Predicted effects of CDR changes in an antibody Fv directed at a helix-turn-helix protein

The target was a helix-turn-helix domain-containing protein from Bacilli, with the sequence: MYLTIDQTAEYLNLPVHEIQRLIRENQIRIVTVDDEILIYQEQFNLFLKEMEKKKRERDEFLSTPIPEDPDIKDED

The modelled site spanned helices, strands and loops, and was engaged by an antibody Fv with the starting sequence: VH: QVQLVQSGAEVKKPGSSVKVSCKASGGTFSKILISWVRQAPGQGLEYLGYIYIKYDLANYNEKFKGRVTITADKSTSTAYMELSSLRSEDTAVYYCARISEPRKPGTNFKSVWGQGTMVTVSS VL: DVVMTQSPLSLPVTLGQPASISCRSSQSVLDEEGDNLLNWFQQRPGQSPRRLIYKASNRESGVPDRFSGSGSGTDFTLKISRVEAEDVGVYYCMQSLELPRTFGQGTKLEIK

Predicted structure:
């Protein structure tokens, strides 16, 4: 499934400027359709797996208090 | 329909820079993705990079990294390609083009090429 | 970079006869949704290129139906069913899956 830049930012819970940086640095594959940059969603499957694993490990470490990690995935 | 009109021919010395303009009309400039392509005399086509104007987002062919800068000015509906540290092998016709693929058949989306700008690099 | 190899590089053809141009990529240009991101451009003498075919087999609007494209993965063909005088020029394939976009060397079509 192809996503726009904005949809990719939402999907990964990252700022739009981080998606733009990945494109500028040739770190993600893109295609162009109707003058739009589209990004294939499935290329992020491994990245999302690693992020979920790190979240579980952090939550297990902080078993007593609820993690207050300062919004690492905050969109603002 | 979108039209692309480029700046005129240029003669440059080695080591200098050139900046080619590409003025767009007939569409919404902020939604256009502009590619730059060159063609040395008697040779084939070579891709330089693009700019996605909505985000002011440029990407470059690694072969030209550090020498090519692609920009846009929304107030004049004009894209620019600047090539620095010119060499004789940079002598070519430089095109701007709208060449992304249509999403589906039967759309009004068509490719468009500028008329080309000859850049001659000689001592 | 993905290398695009065209053959032949020179193609003399008799008016009204068919012509066929091959393009081979060094790696697959098939995207994740099953589209072959392969384009064909025509450049008439003294003119800017124009696109004939996108996604391997789709004619761009306004291109005569004597032009057709086929192929998948790494091997692609542009066919002209009946060559006309206006078809003289250089034909380029281009892949648009990988950055940088890359072109074949070109095939110069001439009338015998």

On the target, the site included a helical patch (I5, Q20, I23, R24), two strands (V31 to V33 and E36 to L38) joined by the acidic D34–D35 loop, and further loop residues such as Y2, N26, R29 and Y40. Binder residues are marked heavy or light, and unmarked residues belong to the target. Numbering is sequential along each chain. All structures and effects on binding came from computation rather than experiment. Each mutant was compared with its parent, the best design up to that point.

Mutant 1. Heavy R98->K/P102->D gave a predicted loss of affinity. In the parent, heavy R98 formed a salt bridge with D35, and heavy P102 only grazed V33 and D34. The mutant could not be placed reliably on the target, so its contacts were unknown. An aspartate near the acidic loop may have been repelled, but the two changes were not separated here.

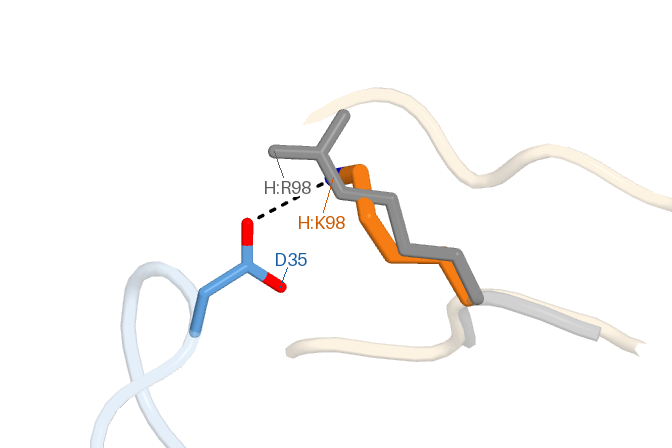
Heavy R98->K beside D35, with the old side chain in gray, the new one in orange and the target in blue. Each close-up shows one of several predicted models, with close polar atoms joined by dashes; the description keeps to bonds found in a majority of the models.

Mutant 2. Introducing heavy N59->Q/light L37->V decreased the computed affinity. Heavy N59 had hydrogen-bonded to N26 and the backbone of I23, while light L37 rested against V31. No dependable model of the new complex emerged. A longer amide could have spoiled the hydrogen-bond geometry, or the shorter valine could have fallen short of V31.

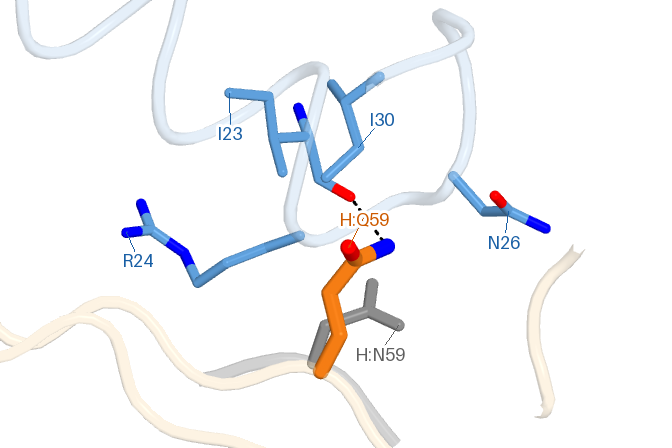
Heavy N59->Q with target I23, R24, N26 and I30.

Mutant 3. With light E32->P/R101->Y, the binder was predicted to bind more avidly. Light P32 kept the contact with Y40 but gave up the glutamate's salt bridge to R29. Light Y101 formed a hydrogen bond to T32, which the arginine had scarcely reached. A stiffer CDR-L1, the new bond or both may have outweighed the lost charge pair. Both changes were carried forward.

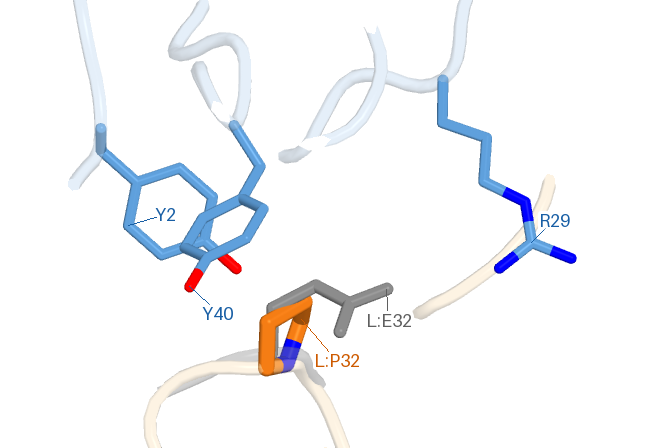
Light E32->P with target Y2, R29 and Y40.

Mutant 4. Heavy L57->H/R103->Y led to a drop in predicted affinity. Heavy H57 lay against Q20, I23 and R24 as the leucine had, and heavy Y103 retained the V33 contact and the backbone hydrogen bond to D34. Elsewhere, packing shifted, and the hydrogen bonds from heavy N59 to N26 and from heavy S100 to the D35 side chain disappeared. These indirect losses may have been responsible.

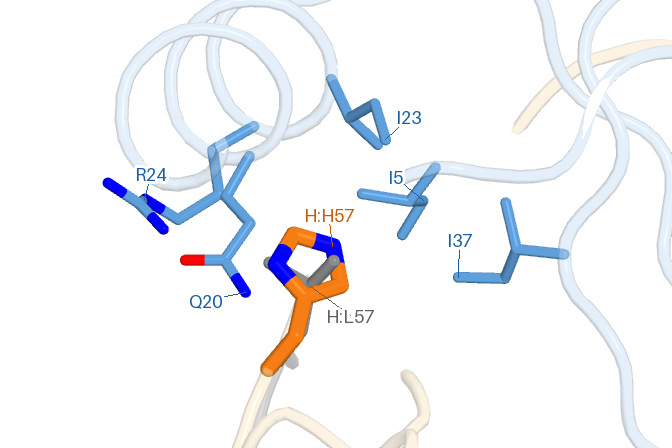
Heavy L57->H with target I5, Q20, I23, R24 and I37.

Mutant 5. Introducing heavy I32->S/L57->I lowered the modelled affinity. Heavy position 32 remained marginal to D35, and heavy I57 met the same helical residues as the leucine. The backbones of heavy Y55 and heavy D56 gained hydrogen bonds to R24. However, backbone bonds from heavy L33 to D35 and from heavy E101 to T32 were lost, as was the light L37 contact with V31, suggesting a poorer fit along the strands.

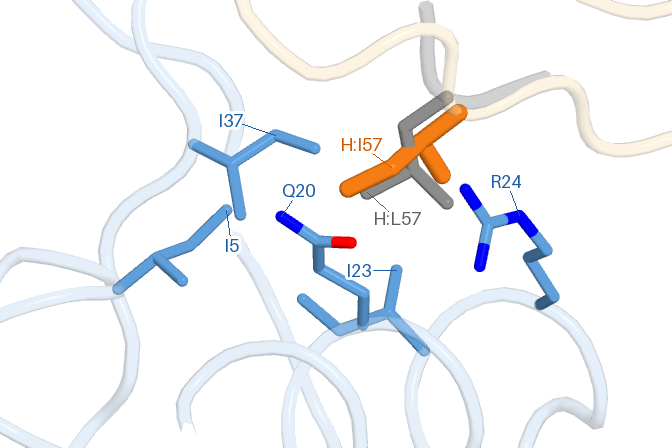
Heavy L57->I with target I5, Q20, I23, R24 and I37.

Mutant 6. With heavy I32->R/K104->E, the binder was expected to bind less avidly. Before and after, heavy position 32 only brushed D35 and heavy position 104 made no lasting contact. The heavy E101 backbone bond to T32 and the light L37 contact with V31 were again lost, so the effect was probably indirect, perhaps through loop shape.

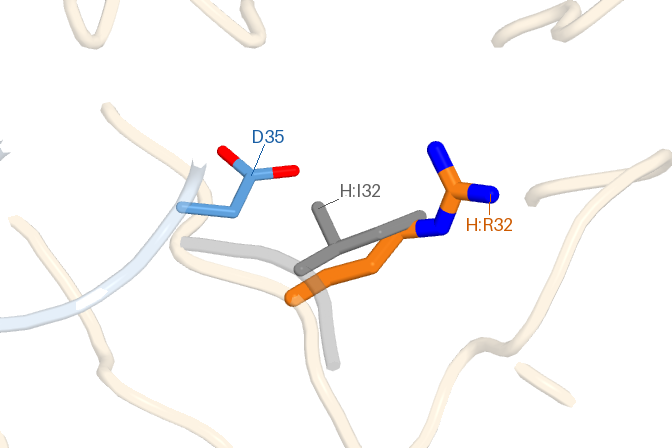
Heavy I32->R with target D35.

Mutant 7. Heavy I32->L/E101->V produced a predicted gain in affinity. Heavy L32 stayed at the fringe of D35, and heavy V101 kept the backbone-to-backbone hydrogen bonds with T32 and D34, so the contacts did not explain the gain. Valine favors extended backbones and removed a negative charge near the acidic loop, but its contribution was not isolated. This mutant became the parent.

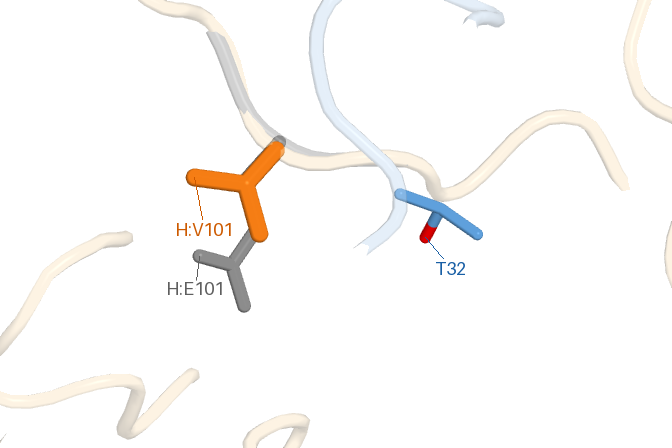
Heavy E101->V with target T32.

Mutant 8. Introducing light P32->V sharply decreased the predicted affinity. Both side chains lay against Y40, leaving no contact difference to account for so large an effect. Proline restricts its own backbone, and may have held CDR-L1 in a shape that valine, although similarly small and nonpolar, could not maintain.

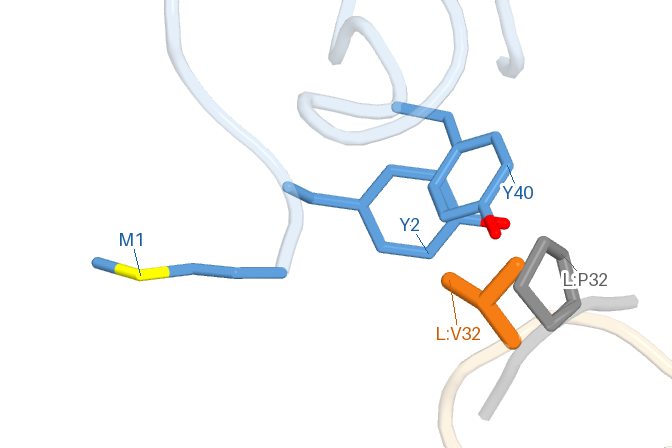
Light P32->V with target M1, Y2 and Y40.

Mutant 9. With heavy Y55->E, the binder was computed to bind more tightly. The tyrosine had contacted I5 and Q20 and hydrogen-bonded to D6. The glutamate still touched I5 and now hydrogen-bonded to Q20, whose amide can donate to a carboxylate. That bond apparently outweighed the like charge of nearby D6. The change was retained.

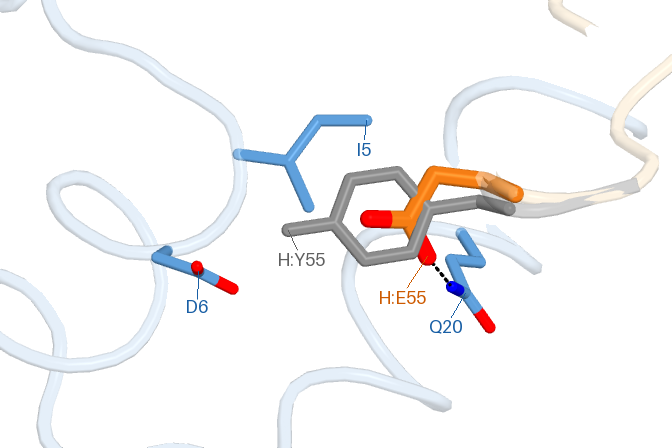
Heavy Y55->E with target I5, D6 and Q20.

Mutant 10. Heavy L32->I/L57->R caused a large loss of predicted affinity. In the parent, heavy L32 hardly reached D35, whereas heavy L57 sat against Q20, I23 and R24. The mutant's binding position was uncertain. A long, positive side chain beside I23 and R24 was a plausible liability, although it was not tested alone.

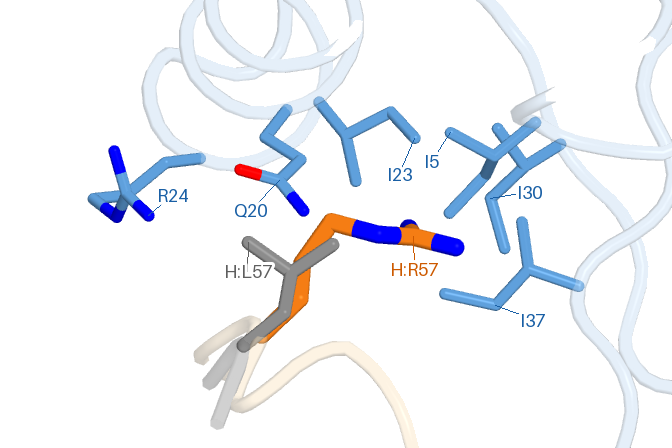
Heavy L57->R laid onto the parent's pose, with target I5, Q20, I23, R24, I30 and I37.

Mutant 11. Introducing light P32->E reduced the computed affinity. The restored glutamate contacted Y40, as the proline had, but did not recover its original salt bridge to R29. This single reversion indicated that proline was useful in its own right, consistent with the backbone restraint inferred from mutant 8.

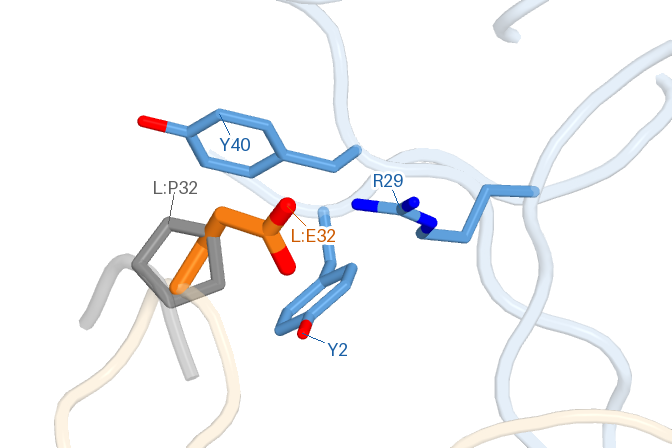
Light P32->E with target Y2, R29 and Y40.

Mutant 12. With heavy L57->N/V101->Y, the binder was predicted to bind far less avidly. No trustworthy complex was obtained, so the fate of the heavy L57 packing on the helix and of the heavy V101 backbone bonds to T32 and D34 was unknown. Asparagine may have been too polar for I23, or tyrosine too bulky beside the strand.

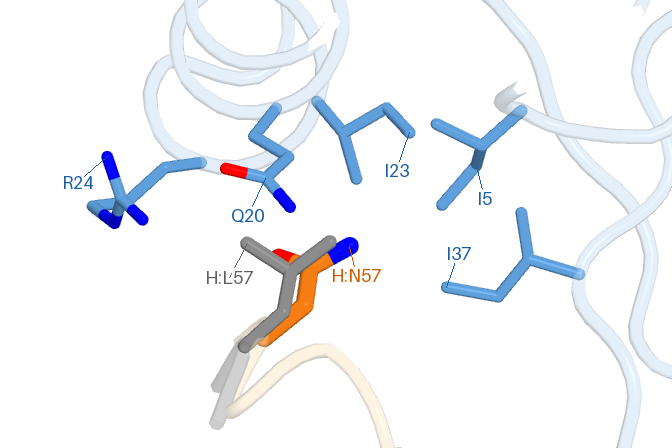
Heavy L57->N laid onto the parent's pose, with target I5, Q20, I23, R24 and I37.

Mutant 13. Heavy L57->V/R103->T gave a steep fall in predicted affinity. Heavy V57 kept the helical contacts and added I37. Heavy T103 kept the arginine's contacts and added packing and a hydrogen bond with D34. New hydrogen bonds also joined the heavy D56 backbone to R24 and light E33 to the M1 backbone. These added contacts left the loss unexplained.

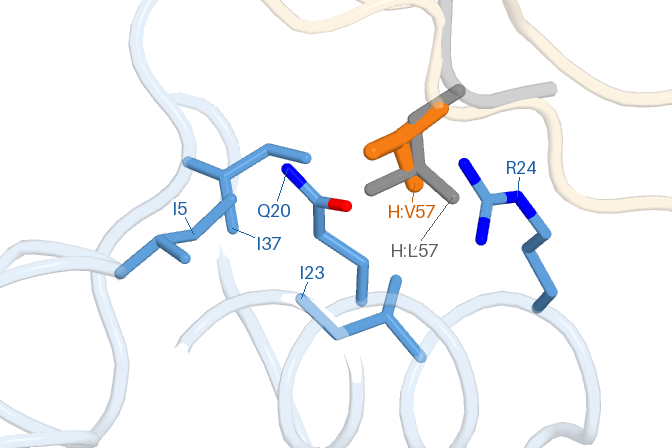
Heavy L57->V with target I5, Q20, I23, R24 and I37.

Mutant 14. Introducing heavy E55->D/light L37->F increased the modelled affinity. The shorter heavy D55 kept the hydrogen bond to Q20 but no longer touched I5 or lay close to D6. Light F37 covered V33 as well as V31, where the leucine had reached only V31. Reduced repulsion, broader hydrophobic packing or both could have contributed. Both changes passed into the parent.

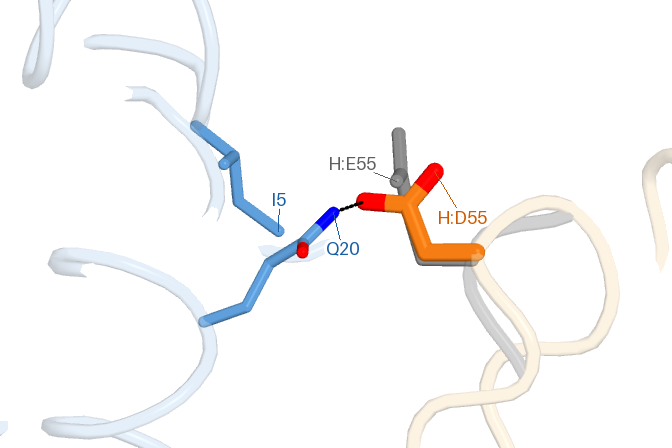
Heavy E55->D with target I5 and Q20.

Mutant 15. With heavy L32->R/D55->Y, the binder was expected to bind more weakly. Heavy R32, like the leucine, only skimmed D35. Heavy Y55 regained its packing against I5 and Q20 and its bond to D6, but the hydrogen bond to Q20 was lost, as was that from heavy Y52 to E36. The result agreed with mutant 9, although the arginine may also have contributed.

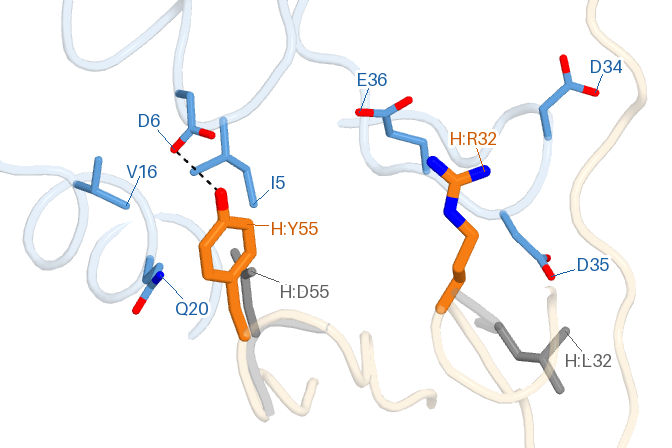
Heavy L32->R/D55->Y with target I5, D6, V16, Q20, D34, D35 and E36.

Mutant 16. Heavy R98->K left the predicted affinity about level. Lysine reproduced the arginine's packing and salt bridge with D35, suggesting that either positive side chain served. By inference, heavy P102->D was the likelier cause of the loss in mutant 1, although the backgrounds differed. The parent was kept.

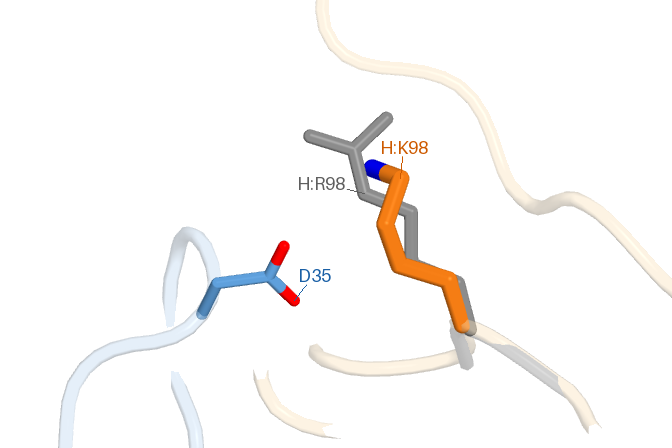
Heavy R98->K with target D35.

The best design overall was mutant 14, which carried heavy I32->L/Y55->D/E101->V and light E32->P/L37->F/R101->Y. Its interface was confidently modelled and its predicted binding ranked far above that of the start. Its sequence was: VH: QVQLVQSGAEVKKPGSSVKVSCKASGGTFSKLLISWVRQAPGQGLEYLGYIYIKDDLANYNEKFKGRVTITADKSTSTAYMELSSLRSEDTAVYYCARISVPRKPGTNFKSVWGQGTMVTVSS VL: DVVMTQSPLSLPVTLGQPASISCRSSQSVLDPEGDNFLNWFQQRPGQSPRRLIYKASNRESGVPDRFSGSGSGTDFTLKISRVEAEDVGVYYCMQSLELPYTFGQGTKLEIK

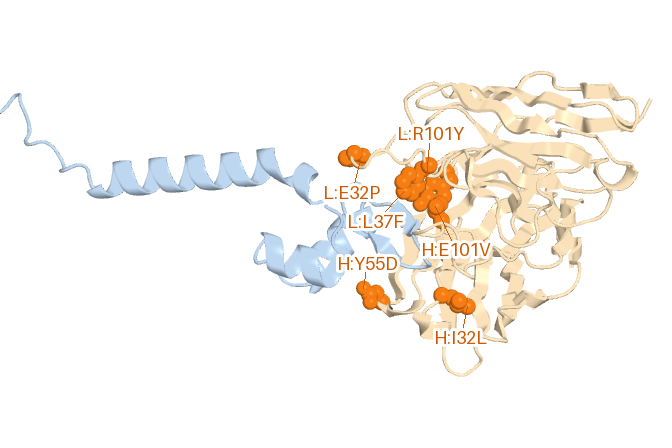
The whole final complex, with the target in pale blue, the binder in pale orange and the side chains that differ from the start as orange spheres.

Along the target's strands and acidic loop, the predictions favored a binder whose CDR-H3 backbone paired with T32 and D34, with arginine or lysine at heavy 98 and a hydrogen-bonding serine at heavy 100 facing D35. Heavy V101, light F37 over V31 and V33, and light Y101 bonded to T32 all belonged to improved mutants, though each arrived with a second change. On the helical patch, the predictions favored an acidic side chain at heavy 55 that could bond to Q20, and the best design kept leucine at heavy 57 and asparagine at heavy 59. Beside Y40, proline at light 32 was preferred to glutamate and strongly preferred to valine.

The predictions argued against replacing that proline or heavy L57. Every mutant lacking this leucine fared worse, even with isoleucine or valine in its place, although each also carried another change. With the same caveat, they discouraged arginine or serine at heavy 32, glutamine at heavy 59, new acidic residues at heavy 102 or 104, replacement of heavy R103 and valine at light 37. Additional contacts alone did not ensure stronger predicted binding.